Redesigning a nanobody against a PemK/MazF family toxin

The target, from a type II toxin-antitoxin PemK/MazF family toxin of Mobiluncus mulieris: MTPTKGREQNGRRPVLVISAAQYHDIIDALAIVVPISTTDRGWPNHIRLTDLARSSWAMTEQPRTIAQQRLKARIGTATPEELAQVLSWVIDFISL

The starting nanobody: QVQLQESGGGLVQPGGSLRLSCAASGSTSYLDIMGWYRQAPGKQRELVAAIIGRDGPVYADSVKGRFTISRDNAKNTVYLQMNSLKPEDTAVYYCTALDALVLKAYWGQGTQVTVSS

Predicted complex (target, then binder):
């Protein structure tokens, strides 16, 4: 499954899904997401995303884990290059 | 708590191959993204390859076509097959794993790969 850009259930803001999985020992379908903004703040960790109707940036400092059922609609697909950049920043932020 | 143990590093000639392994132990039920980073002296740590959830892998441009990442979910182990090695691949290679429930990334201690004539 290719990582997708989607929208949270009841959410007004799009998110980039960087991972979605179901875990064998626990019946949970989870997704790791970062929010997408149309505001360019110029920060190196805000990664420009394509394949969206508006100029968009993934805000990699704000990762969240949500239930997959909260994702409503797919609105685009991230490229492997975009995903690699986003992943690098997210891992840096959540490393101890 | 998650512990990561790398193995398989060493000295190899240009054009050679190595296979790295990384085994995860501890609280592994929610481990999601597993992958490899490397850091050469004087350089920033960089992503080499990762397996994301149950999806296919991502690779840095510099290793595409030469390196292959794979994962054995039953053993919580990730592998990096490194072929056609070049001197610029010389680095300490670190395994990383991300726990999806608590959003915490764990790191191994690293394994040295040296590609030299």
């Amino acid at each position: 499954m290719t990582p997708t850009k989607g929208r949270e259930q009841n959410g007004r803001r799009p998110v980039l899904v960087i991972s979605a999985a179901q875990y064998h020992d626990i019946i949970d379908a989870l997704a790791i997401v970062v929010p997408i903004s149309t505001t360019d703040r110029g920060w190196p960790n805000h990664i420009r995303l394509t394949d969206l109707a508006r100029s968009s940036w993934a805000m990699t400092e704000q990762p969240r884990t949500i239930a997959q059922q909260r994702l409503k609609a797919r609105i685009g697909t991230a490229t492997p290059e975009e995903l690699a950049q986003v992943l690098s920043w997210v891992i840096d932020f959540i490393s101890l | 708590q998650v512990q990561l143990q790398e193995s398989g590093g060493g000295l190899v000639q240009p054009g050679g191959s190595l296979r790295l392994s990384c085994a995860a132990s501890g609280s592994t039920s929610y481990l999601d993204i597993m992958g490899w980073y490397r850091q050469a002296p004087g350089k920033q740590r960089e992503l080499v390859a990762a397996i994301i959830g149950r999806d296919g892998p991502v690779y840095a441009d510099s290793v595409k076509g030469r390196f292959t990442i794979s994962r054995d979910n039953a053993k919580n182990t990730v592998y990096l097959q490194m072929n056609s090695l070049k001197p610029e691949d010389t680095a300490v290679y670190y395994c990383t794993a991300l726990d999806a429930l608590v959003l915490k990334a764990y790191w191994g201690q690293g394994t040295q790969v040296t590609v030299s004539s």

The site combined a helical face, including target L83, L87, I91 and I94, with strands bearing target S19, I32 and R64. All three nanobody binding loops (CDRs) made contact, as did framework residues Y37, L47 and W107.

Numbering is sequential along each chain, not by an antibody scheme, and residues belong to the nanobody unless marked as the target's. Every structure and outcome here came from a model's prediction, and none from an experiment. Each trial modified the working design, the best found up to that point.

Trial 1 made S29N+Y30H+I33Y in CDR1. S29 grazed target Y23, Y30 lay against target Y23, I26 and L30 and hydrogen-bonded to its D28, and I33 touched target S19 and L87. The combination was predicted to be harmful. H30 retained only target Y23, Y33 shifted to target L87 and I91, and D32 lost a hydrogen bond, suggesting a less well anchored loop.

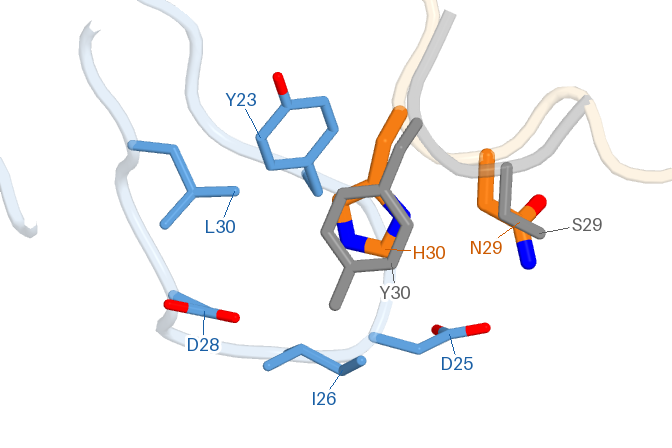
Y30H and S29N near target Y23, I26 and D28, with old side chains gray, new ones orange and target residues blue. Dashes in these pictures mark polar contacts in a single prediction; a bond that most other predictions lack is treated as absent in the text.

Trial 2 tried V58T+L103V. V58, in CDR2, rested on target L83, and L103, in CDR3, on target I32, P63 and R64. By the model, binding became far less likely, and no reliable pose emerged. Added polarity at 58 or shorter reach at 103 may have weakened the packing.

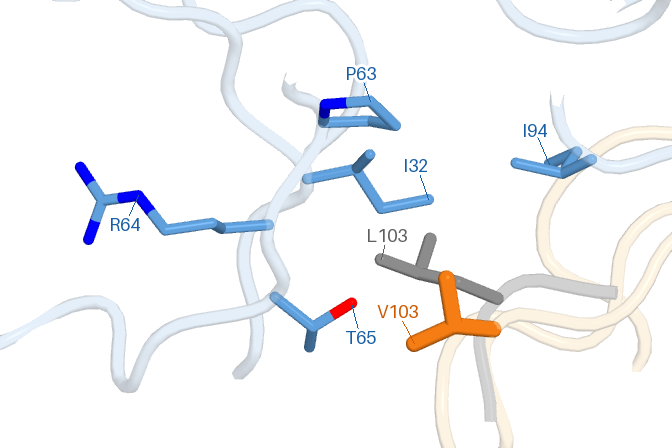
L103V overlaid on the earlier pose, near target I32, P63 and R64.

Trial 3 introduced S29I+D32F+D55L. S29 was peripheral, whereas D32 hydrogen-bonded to target S19 and Y23, and D55 to the backbone of target M1. The set was predicted to be very harmful. The model could not place it confidently, perhaps because nonpolar side chains cannot make those bonds.

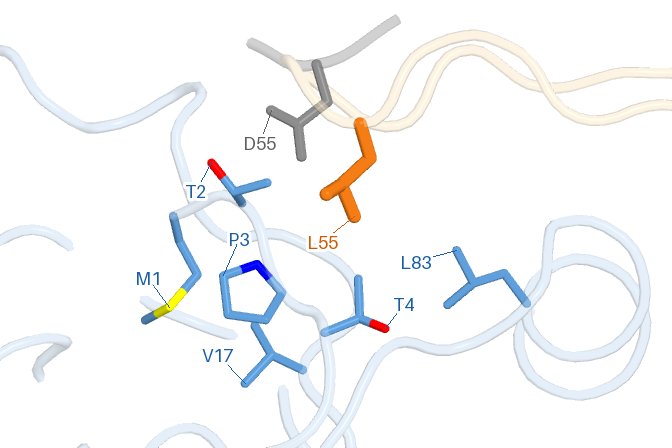
D55L near target M1, T2 and P3.

Trial 4, R54Q+K104Y, replaced R54, which had no consistent partner, and K104, which brushed target I94 and L96. This variant was less likely to bind, by the model. Q54 stayed free, Y104 grazed target I94 and L103 gained contact with it, none of which explained the decline.

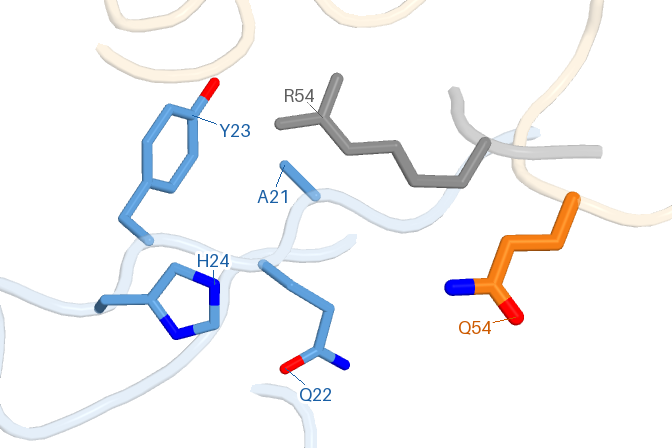
R54Q with target A21, Q22 and Y23.

Trial 5 made S29R+D32G+D55Y, again replacing the serine near target Y23 and the aspartates bonded to target S19, Y23 and M1. The predicted chance of binding fell sharply, leaving no dependable pose. Bulky and minimal replacements at 32 had now fared alike, hinting that the carboxylate mattered, although 29 and 55 changed both times.

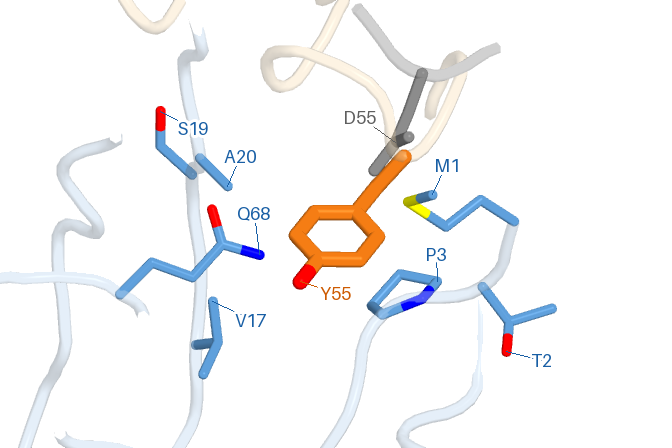
D55Y near target M1, T2 and S19.

Trial 6 combined D32E+L103S, at the hydrogen bonds to target S19 and Y23 and the packing around target I32. The model judged the pair very harmful and settled on no pose. Glutamate kept the charge but may have overreached, while serine offered little nonpolar surface.

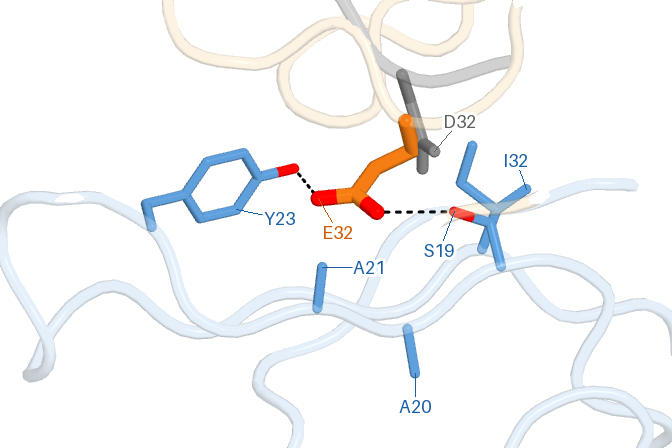
D32E near target S19, Y23 and I32.

Trial 7 tested S29N+L31P+A105S. S29 and L31 skimmed target Y23, while A105 sat against target I94, their backbones hydrogen-bonded. Binding was predicted to be much less likely, with the pose uncertain. Proline may have distorted CDR1, or serine may have suited its nonpolar neighbor poorly.

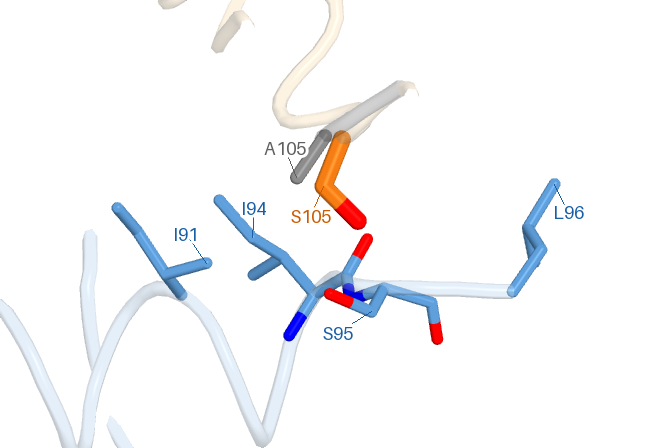
A105S overlaid on the earlier pose, near target I91 and I94.

Trial 8 applied Y30H+V58F, still to the starting sequence. Y30 contacted target Y23, I26, D28 and L30, and V58 met target L83. The pair was predicted to be helpful and gave the new working design. H30 kept only target Y23, but F58 reached target P80 and A84. Y37 gained a hydrogen bond to target S88, and the G53 and R54 backbones bonded to target S19 and A20, though links to target M1 and E81 were lost. Since Y30H also appeared in trial 1, broader helix coverage by F58 seemed the likelier cause, but neither mutation was isolated.

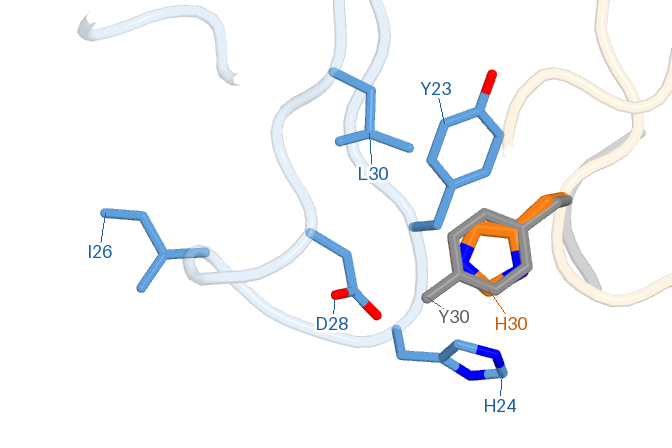
Y30H near target Y23, I26 and D28.

Trial 9 made I52L+G53Q in CDR2, where I52 pressed against target S19 and the G53 backbone bonded to it. By the model, this variant was far less likely to bind. No clear pose remained, possibly because that close approach left no room for a side chain at 53.

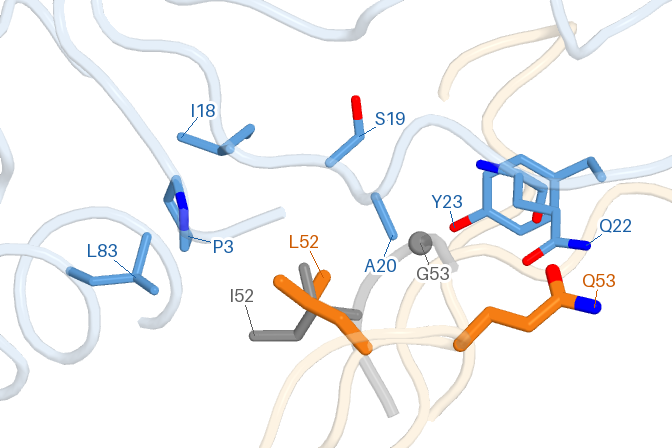
I52L and G53Q near target I18, S19 and A20.

Trial 10 tried I52V+D55T, with I52 on target S19 and D55 now only grazing target T2. These mutations were predicted to be harmful. V52 kept its partner and T55 brushed target M1, but Y37, L47 and F58 lost contacts with target S88, A84 and P80, suggesting a shift along the helix.

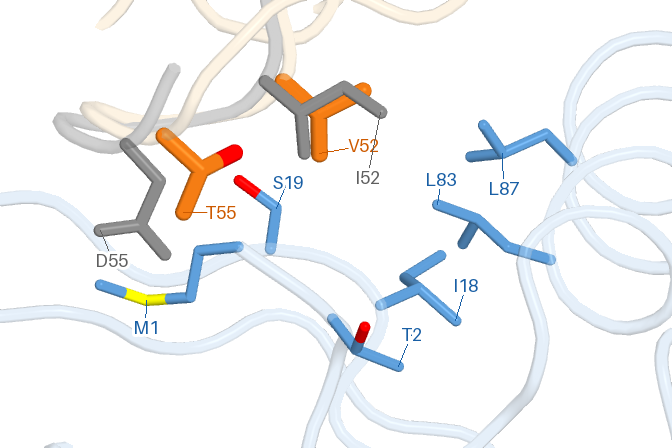
I52V and D55T near target M1, T2 and S19.

Trial 11 introduced S29P+D32L+L103I. S29 now touched target H24, D32 held target S19 and Y23, and L103 lay among target I32, P63, R64 and T65. The predicted harm was large, and the pose unresolved. Leucine could not reproduce the aspartate's bonds, and isoleucine's different branching may have fitted poorly.

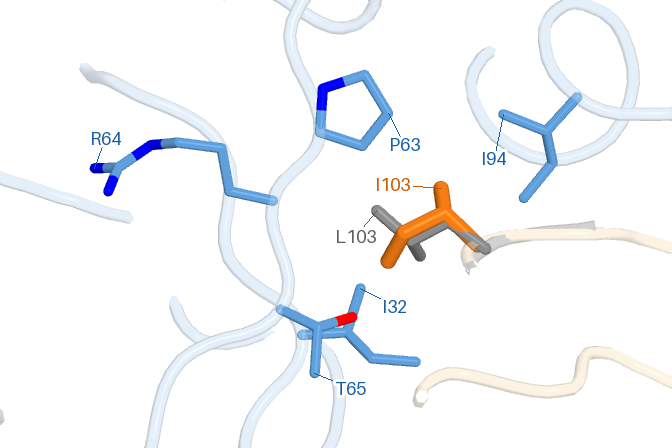
L103I overlaid on the earlier pose, near target I32, R64 and T65.

Trial 12 combined L31V+G53T+L103F, altering a glancing contact with target Y23, the glycine bonded to target S19 and the leucine beside target I32. The model found binding far less likely and offered no trustworthy pose. Crowding at 53 or 103 was a plausible cause.

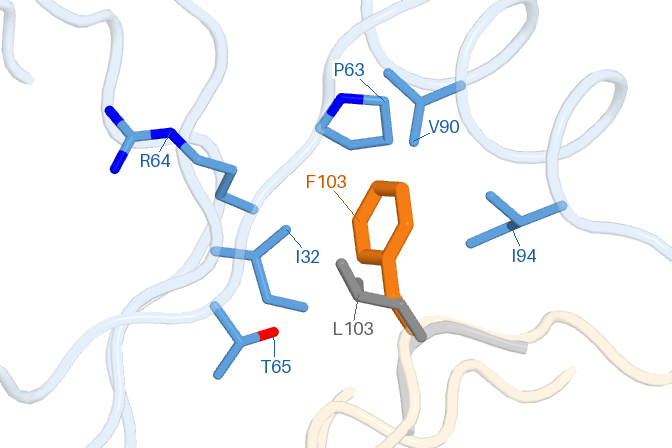
L103F overlaid on the earlier pose, near target I32, P63 and R64.

Trial 13 made L103N+A105L+Y106L in CDR3. L103 occupied the patch around target I32, A105 touched target I91 and I94 with backbone bonds to its I94 and L96, and Y106 lay on target L96. The set was predicted to be very harmful, with no settled pose. Polarity at 103 may have cost packing, and bulk at 105 may have parted the backbones.

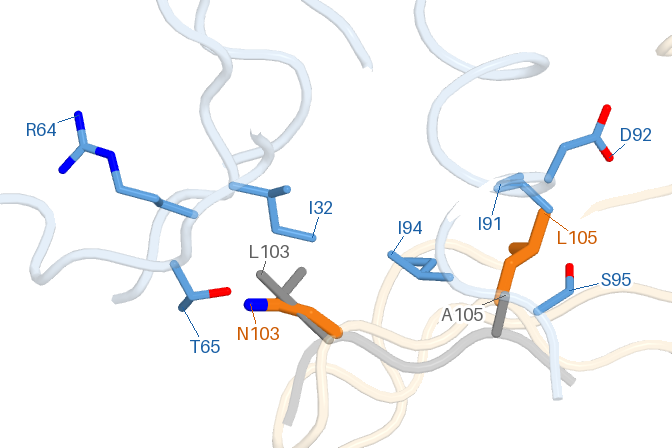
L103N and A105L overlaid on the earlier pose, near target I32, I91 and I94.

Trial 14 tested L103W+K104W+A105N, whose original residues contacted target I32, L96 and I94, respectively, among others. Modelled binding became much less likely. The complex could not be placed reliably, perhaps because this closely fitted stretch could not accommodate three larger residues.

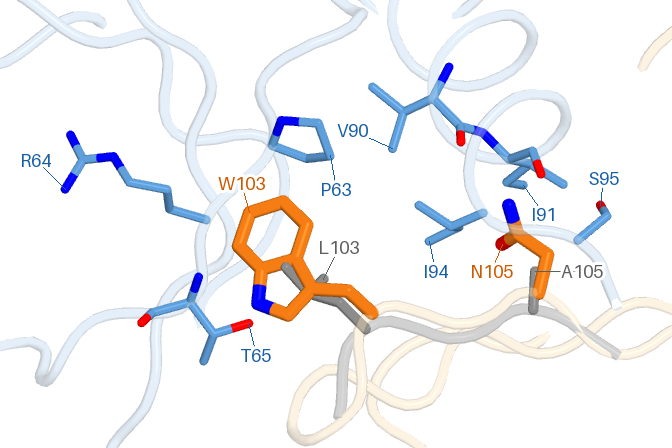
L103W and A105N overlaid on the earlier pose, near target R64, I91 and I94.

Trial 15 paired L98S+L101F. L98 rested on target I32 and I94, while L101 skimmed target L30. The model rated the pair very harmful and gave no firm pose. Losing a leucine between two isoleucines offered a likely explanation, though the added ring could have contributed.

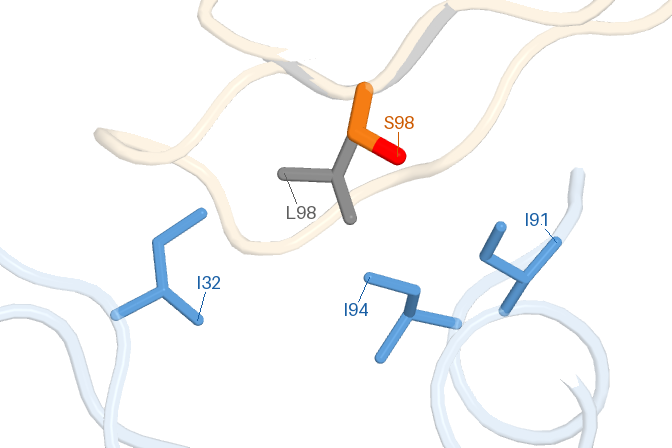
L98S overlaid on the earlier pose, near target I32, I91 and I94.

Trial 16 made S29Q+F58L+L101I. S29 touched target H24, F58 covered target P80 and A84, and L101 grazed target L30. This variant was more likely to bind, by the model, and became the working design. L58 kept both partners and added target L83, I101 settled on target I26, and Q29 made only light contact. I52 also regained target L83, while L98 and L103 lost target I32 and P63, respectively. Better nonpolar fit probably helped, but no single mutation could be credited.

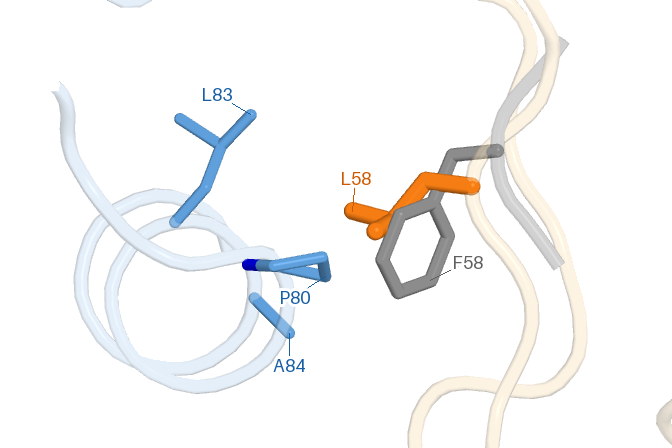
F58L near target P80, L83 and A84.

Trial 17 tried R54Q+L58V+L98R. R54 brushed target A20, L58 spanned target P80, L83 and A84, and L98 met target I94. The mutations were predicted to be very harmful, leaving the pose in doubt. Earlier designs had held a pose with Q54 and V58, so suspicion fell on the charge at 98.

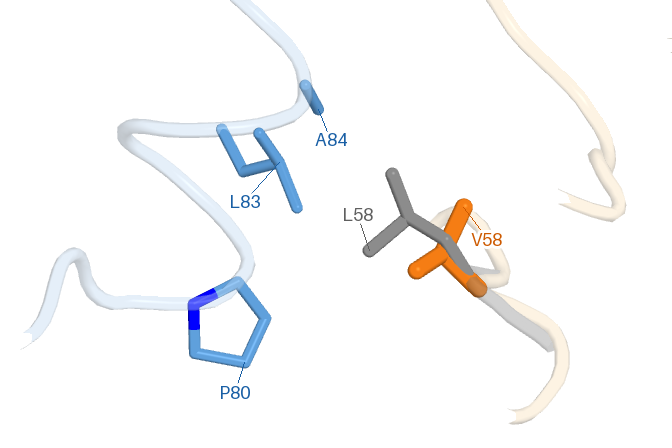
L58V overlaid on the earlier pose, near target P80, L83 and A84.

Trial 18 introduced Q29V+D55A+L98K. Q29 grazed target Y23 and D25, D55 skimmed target M1 and T2, and L98 lay against target I94. By the model, binding was far less likely, with no credible pose. As with serine and arginine, a polar group at 98 probably suited the nonpolar surface poorly.

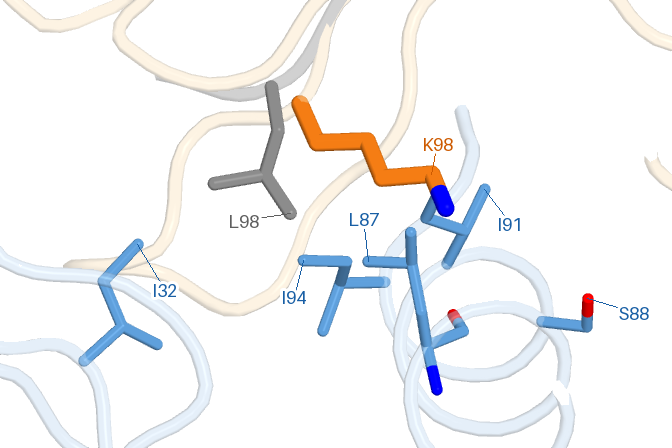
L98K overlaid on the earlier pose, near target I32, I91 and I94.

The best design came from trial 16. It carried S29Q+Y30H+V58L+L101I, had a confidently predicted interface, and was far more likely to bind than the start, by the model.

Its sequence: QVQLQESGGGLVQPGGSLRLSCAASGSTQHLDIMGWYRQAPGKQRELVAAIIGRDGPLYADSVKGRFTISRDNAKNTVYLQMNSLKPEDTAVYYCTALDAIVLKAYWGQGTQVTVSS

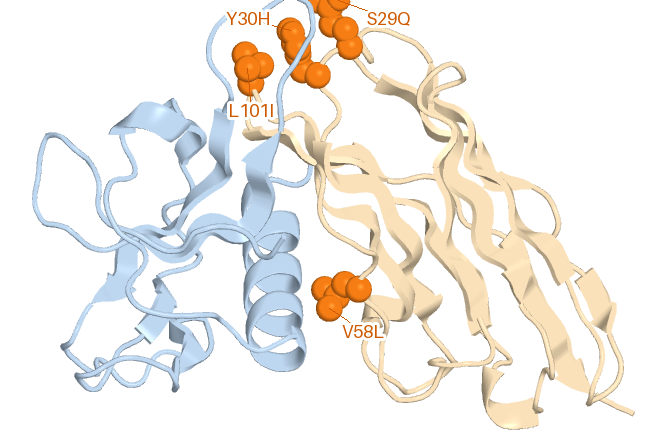
The final complex, with the target pale blue, the nanobody pale orange and side chains that differ from the start as orange spheres.

Against this target, the predictions favored closely fitted nonpolar side chains: leucine at 58 against target P80, L83 and A84, at 98 against target I94, and at 103 against target I32 and R64. They also favored aspartate at 32, bonded to target S19, and small residues where the backbones approached, glycine at 53 and alanine at 105. I33, Y37, L47, I52 and W107 completed the cover of the helix, while H30 and I101 met target I26.

The changes to avoid, by the model, were polar or charged residues at 98, reshaping L103, replacing D32, and enlarging G53 or A105. Every large predicted loss involved at least one of these, though always alongside other mutations, so each preference remained an inference.